User: Which surface of the Mesorhizobium protein Msr2443 does this nanobody cover?

Target sequence: MSEPTVAQATESIYASLRADNADIDVHIATLKAALAREGTKQAVFDPTKLAQNNRQGRKLMQAYFRQRGVSVSFSN

Starting nanobody: QVQLVESGGGLVQSGDSLRLSCTASGRNLVFYLMGWYRQAPGKRRELVADINYLGDTNYADSVKGRFTISRDNTKDTVYLQMNSLKPEDTAVYYCNARSYFSGSDYWGKGTQVTVSS

Co-folded model of the target and the binder:
Amino acid sequence: MSEPTVAQATESIYASLRADNADIDVHIATLKAALAREGTKQAVFDPTKLAQNNRQGRKLMQAYFRQRGVSVSFSN
Amino acid sequence: QVQLVESGGGLVQSGDSLRLSCTASGRNLVFYLMGWYRQAPGKRRELVADINYLGDTNYADSVKGRFTISRDNTKDTVYLQMNSLKPEDTAVYYCNARSYFSGSDYWGKGTQVTVSS
């Protein structure tokens, strides 16, 4: 069974946010491992795919992921 | 489901202090704004204080300088330290958790605070 890609782990984050953070820390760890395998420094999220797109939520997301070693940016 | 359980309410005299606690269970509340609202008889429920995961706070003008909200993310617990209590602080105090992302909004059952002069 292949390891999740950055794209697959990103989709799992969107699903977790819609489901009240279900397994969010597991999905962040998976994303971190995928970023390392692909040599990618930042996870890029589409803010229109967040369940609710608001600046305070995005700020918390970036801070929480950073604490877990994942740098997050948002696409235009 | 998220369950919010308040404790720490009671009857005190004017000038006393109380500390309210609200413990959340059921979900990781990292992306929730958590806080306290209060409702006195015949009045609308009003915000007292809220706090996000990063510790950013907001207070009602009527409690600034007297009340302090804090959050222990390792225990999923929010505290309201209420100092210099006044009779006008008498109300049922409700814990609230509102998600920044999912739109979920949870309320505790409330705890009574009564301040006699």

Reply: It covers two helical stretches and their neighbouring loops. On the target, L17, L60, M61 and Y64 form a largely hydrophobic patch, bordered by D20 and N21 in one loop and L50, Q52 and N54 in another. Numbering is sequential along each chain, with no antibody scheme applied. All structures and rankings here are computed, not measured in an assay.

User: The first substitution is V30L, in the binder's CDR1, where valine rests against the target's Y64. How does it fare?

Reply: It ranks worse than the starting design, which remains the current lead. Leucine keeps the Y64 contact, packs against the target's N21 and makes a backbone hydrogen bond to it. However, the binder's N28 loses its hydrogen bonds to N21 and Y64, and its F31 loses contact with N21. The longer side chain probably shifts the loop at its neighbours' expense.

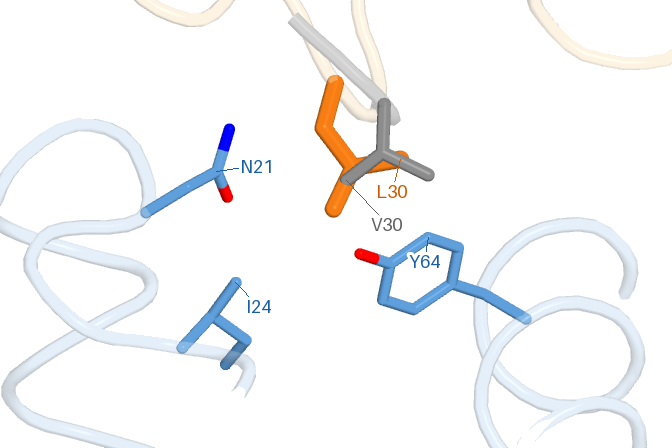
V30L beside the target's N21, I24 and Y64, with the old side chain gray, the new one orange and target residues blue. Throughout, dashed lines are the polar contacts of just the one model drawn; the text follows the consensus of the predictions, so the two can differ.

User: In CDR3, the binder's G103 only grazes the target's Q52. What does G103S do?

Reply: The ranking is essentially unchanged, so glycine stays. Serine also just brushes Q52. The binder's F101 and S102 gain backbone hydrogen bonds to the target's A51 and Q52, respectively, while its N28 loses the bond to Y64 and F31 leaves N21. These gains and losses may cancel.

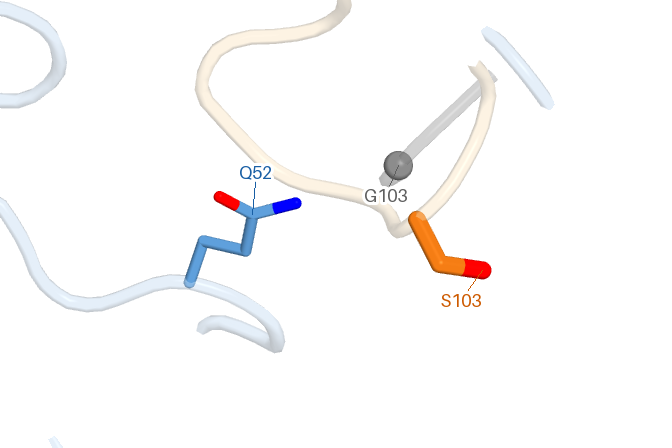
G103S next to the target's Q52.

User: Also in CDR3, Y106 hydrogen-bonds to the target's D20. What about Y106R?

Reply: This variant ranks level with the current lead and is not kept. Arginine could in principle pair with aspartate, but it makes no lasting contact with the target. Losing tyrosine's hydrogen bond has no apparent cost, which suggests that it contributes little.

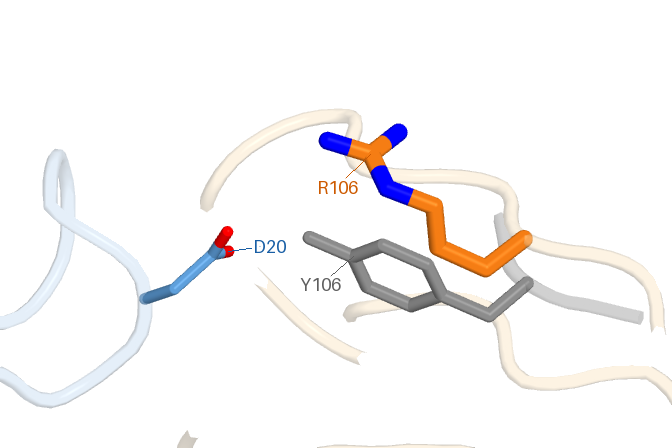
Y106R and the target's D20.

User: The binder's F101, in CDR3, packs against the target's L17, L50, G57 and M61, and its backbone bonds to that of Q52. What happens with F101S?

Reply: It ranks far lower and is dropped. The prediction settles on no reliable arrangement of the complex, so there are no new contacts to describe. A small, polar serine would presumably leave the hydrophobic space among those residues unfilled.

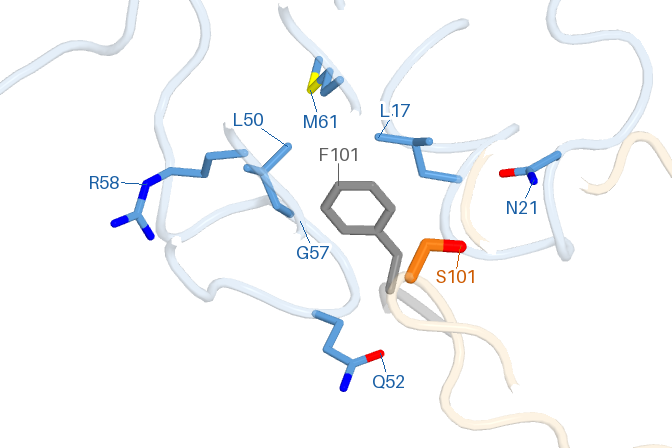
F101S among the target's L17, L50, Q52, G57 and M61.

User: Next come F31Y and S102D together. The binder's F31, in CDR1, touches the target's L17, N21, L60, M61 and Y64, while S102, in CDR3, packs against D20 and hydrogen-bonds to it.

Reply: The pair ranks far worse, with no dependable placement on the target, and neither is kept. Tyrosine may push a hydroxyl into a hydrophobic site, and aspartate would put a negative charge beside the negative D20. Either could be responsible.

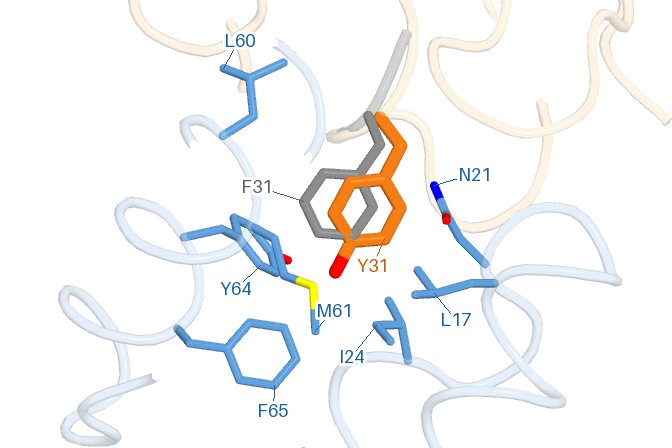
F31Y, with the variant laid onto the earlier design's pose, near the target's L17, N21, L60, M61 and Y64.

User: How does F101L compare, replacing the ring that sits among the target's L17, L50, G57 and M61?

Reply: It holds about the same rank, and the current lead keeps phenylalanine. Leucine no longer reaches L50, but retains the other three contacts and the backbone bond to Q52. Set beside serine, this suggests that the site needs hydrophobic bulk, which need not be aromatic.

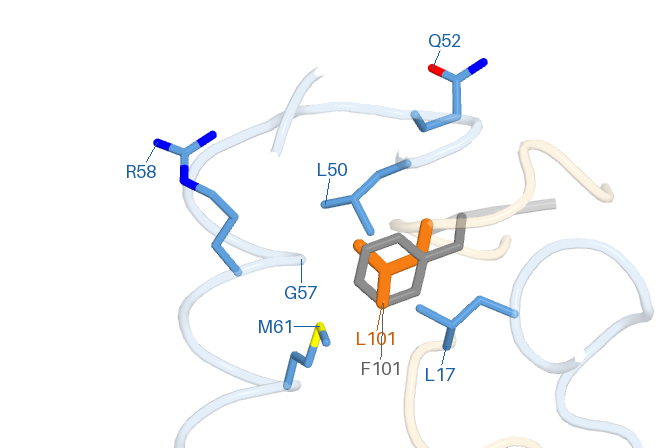
F101L with the target's L17, L50, Q52, G57 and M61.

User: In CDR1, the binder's R27 lies against the target's D20. What is the effect of R27S?

Reply: The ranking hardly moves, so arginine stays. Serine replaces the packing with a hydrogen bond to the backbone of D20. A long, positive side chain appears unnecessary here, despite the nearby acid.

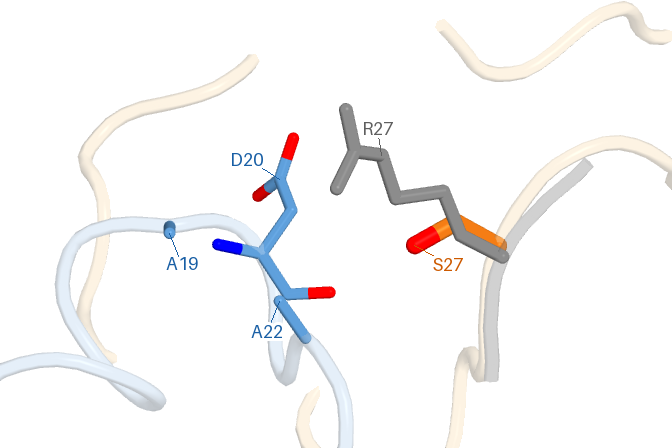
R27S beside the target's A19, D20 and A22.

User: What about F31S with F101M? Both of these binder rings touch the target's L17 and M61, with F31 also reaching N21, L60 and Y64, and F101 reaching L50 and G57.

Reply: This variant falls far below the current lead and is discarded. No trustworthy complex emerges. Methionine is still large and hydrophobic, so losing the ring at 31 is the likelier cause, although neither substitution is tested alone.

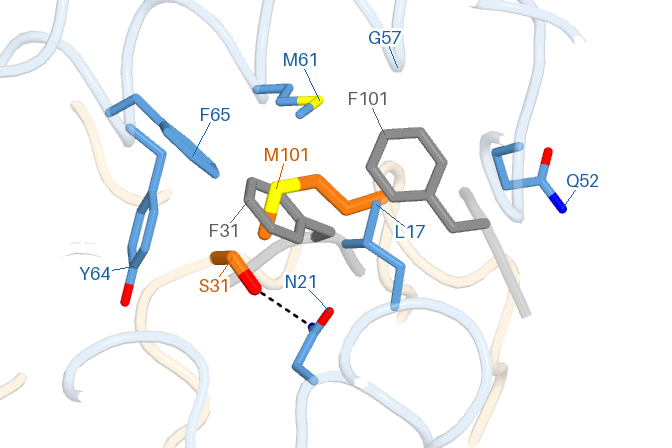
F101M and F31S near the target's L17, N21, Q52, G57, M61 and Y64.

User: Now R27K with Y106W. The binder's arginine packs against the target's D20, and its tyrosine hydrogen-bonds to the same residue.

Reply: Together they rank neither higher nor lower, and are not carried forward. Lysine lies against D20 as arginine does, while tryptophan finds no consistent contact. This fits the tolerance both positions show in the single substitutions.

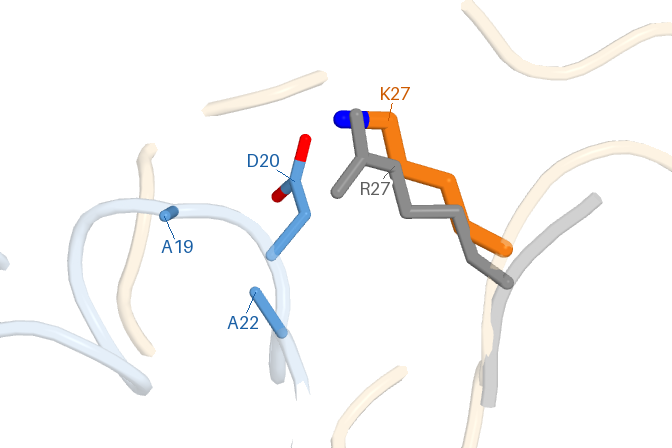
R27K beside the target's A19, D20 and A22.

User: Y106F removes just the hydroxyl through which that tyrosine bonds to the target's D20. Where does it rank?

Reply: Higher, and it becomes the current lead. Phenylalanine only skims D20, and the binder's F31 loses its contact with N21, so the contacts do not explain the gain. One possibility is that the hydroxyl's bond does not repay the cost of stripping water from the aspartate, although arginine and tryptophan also give up that bond without improving the ranking.

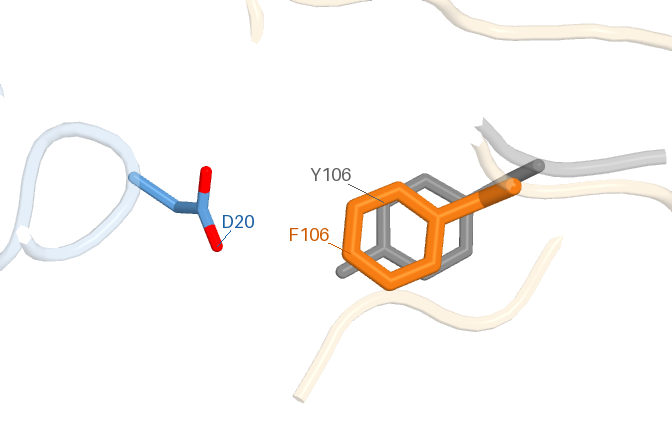
Y106F and the target's D20.

User: On that background, what do N52Y and F101Y do? The binder's N52, in CDR2, touches the target's L60, and F101 sits among L17, L50, G57 and M61.

Reply: They rank much worse, leaving the position of the nanobody uncertain, and both are dropped. Tyrosine at 52 might crowd L60, while at 101 it might bury a hydroxyl without a partner. Their effects cannot be separated.

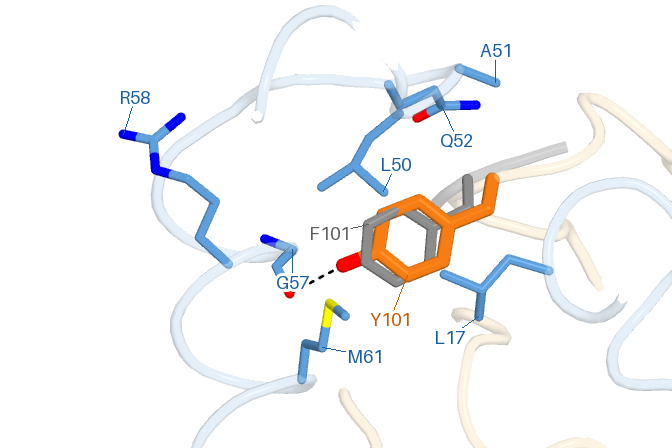
F101Y among the target's L17, L50, Q52, G57 and M61.

User: In the current lead, Y32 of CDR1 packs against the target's D20 and hydrogen-bonds to it. What comes of Y32N?

Reply: The variant ranks better and takes over as the current lead, with F106 retained. Asparagine makes only a glancing contact with the target's N21. Elsewhere, the binder's R27 gains contact with A22, and F31 with N21 and F65. Removing the tyrosine may let CDR1 settle more closely onto the target, and another hydrogen bond to D20 proves dispensable.

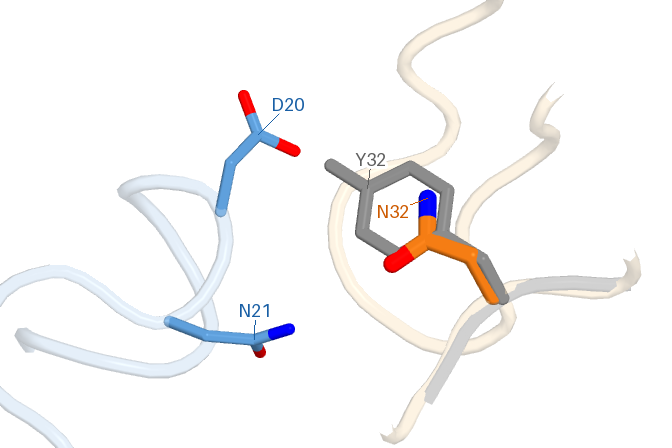
Y32N beside the target's D20 and N21.

User: The binder's F106 now rests against the target's D20. What if F106Y puts the hydroxyl back?

Reply: That ranks lower, so phenylalanine stays. Tyrosine packs against D20 and restores the hydrogen bond, but the binder's N28 loses its contact with the target's I24 and its bond to Y64. Phenylalanine is thus preferred in two backgrounds, perhaps because bonding to D20 from here pulls CDR1 away from a better fit.

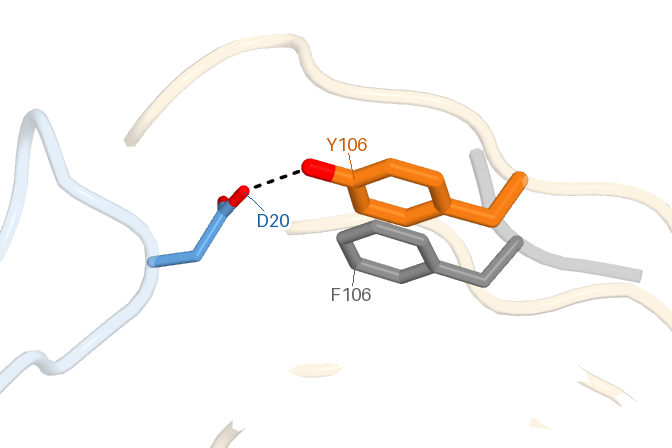
F106Y next to the target's D20.

User: Consider N32F with Y53F. The binder's N32 just brushes the target's N21, while Y53, in CDR2, packs against Y64 and hydrogen-bonds to Q67.

Reply: This pair ranks higher, and both substitutions join F106 in the current lead. F32 lies against the target's D20, and F53 against Y64 and Q67, while the binder's F31 loses contact with N21. Rings without hydroxyls may cover these polar edges without the geometric demands of a hydrogen bond. Neither substitution can take the credit alone.

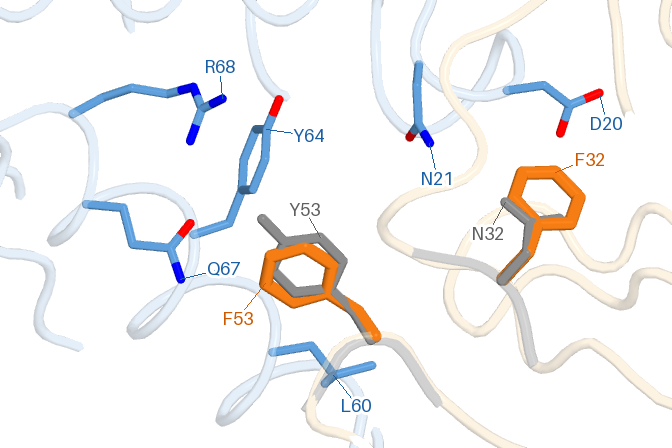
Y53F and N32F with the target's D20, N21, Y64 and Q67.

User: And F106L, which replaces the binder's ring against the target's D20 with a branched side chain?

Reply: There is no clear change in rank, and F106 is retained. Leucine has no persistent target contact, while the binder's F31 regains N21. The ring's packing against D20 therefore seems to matter little, and the earlier gain may owe more to removing tyrosine's hydroxyl.

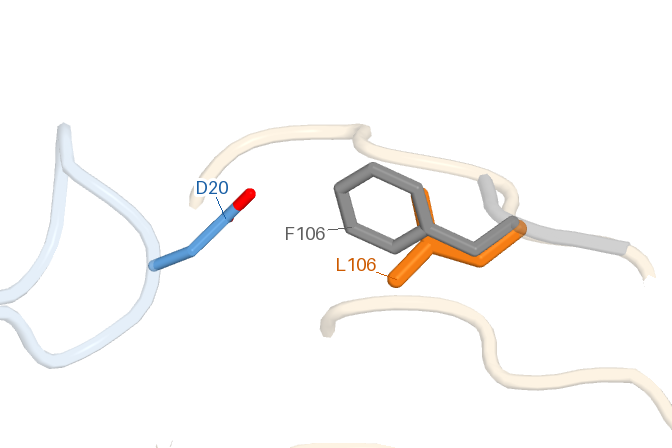
F106L and the target's D20.

User: What does F101T do where the binder's phenylalanine meets the target's L17, L50, G57 and M61?

Reply: It ranks worse and is not adopted. Threonine keeps L17 and the backbone bond to Q52, but loses L50, G57 and M61. The binder's Y100 also loses a hydrogen bond to Q56, though F31 gains N21. Threonine is probably too small and polar to fill the site, and the backbone bond does not make up for that.

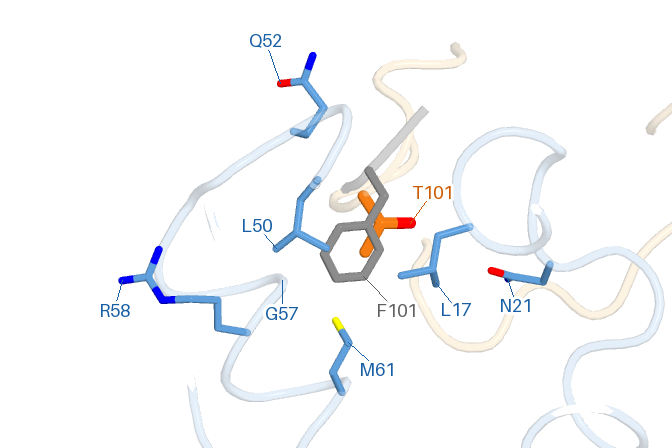
F101T among the target's L17, L50, Q52, G57 and M61.

User: How about F101L with S102P? The binder's F101 occupies that same site, and S102 touches the target's R18 and hydrogen-bonds to D20.

Reply: The combination ranks far lower, yields no credible docking, and is set aside. Leucine alone is tolerated in the starting design, so suspicion falls on proline, though the background differs. Proline lacks serine's hydroxyl and restricts the backbone, which could distort the loop where it pairs with the target's Q52.

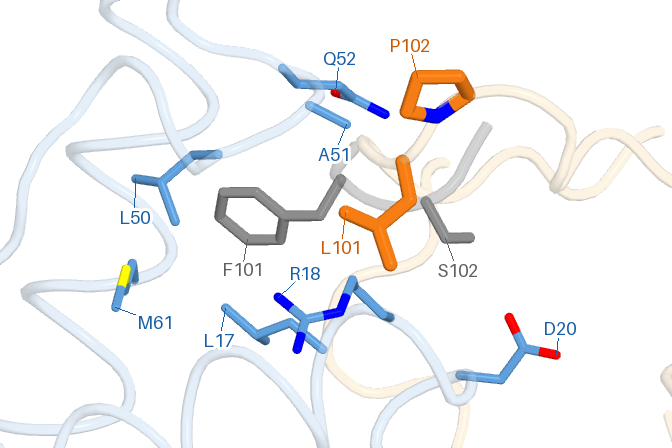
F101L and S102P near the target's L17, R18, D20, L50, Q52 and M61.

User: Which design comes out best overall?

Reply: The one carrying Y32F, Y53F and Y106F, three tyrosines turned into phenylalanines. It ranks far better than the start, and its interface is predicted with confidence.

Final nanobody: QVQLVESGGGLVQSGDSLRLSCTASGRNLVFFLMGWYRQAPGKRRELVADINFLGDTNYADSVKGRFTISRDNTKDTVYLQMNSLKPEDTAVYYCNARSYFSGSDFWGKGTQVTVSS

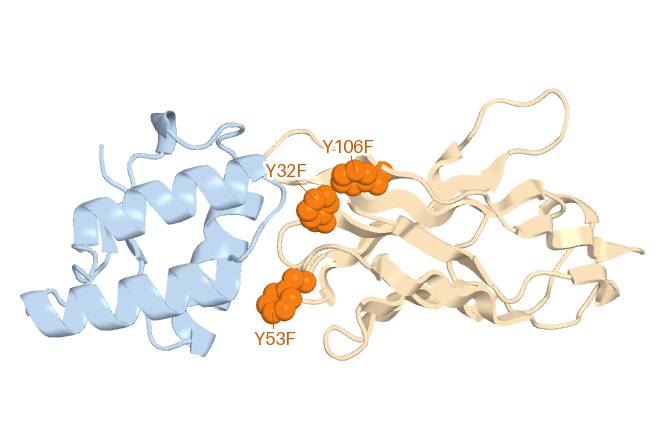
The whole final complex, with the target pale blue, the binder pale orange and side chains that differ from the start as orange spheres.

User: So what does this target want from a binder?

Reply: The predictions favor a hydrophobic centre built on the binder's positions 31 and 101. F31 covers the target's L17, L60, M61, Y64 and F65, and is best left alone, although its replacements are only tested in pairs. Position 101 needs a sizeable nonpolar side chain, phenylalanine or leucine, rather than serine or threonine.

Around that centre, the favored design keeps the binder's N28 bonded to the target's N21 and Y64, Y100 to N54 and Q56, and S102 and S104 to D20. N52 and L54 rest against L60. Leucine in place of V30 is disfavored, and aspartate or proline at 102 is suspect, though neither is tested alone.

At the rim, the predictions favor phenylalanine at 32 and 53, taken together, and phenylalanine or leucine at 106, while 27 and 103 tolerate the changes tried. Avoid tyrosine at 32 and 106, and do not assume that another hydrogen bond or a positive charge near the target's D20 will strengthen predicted binding.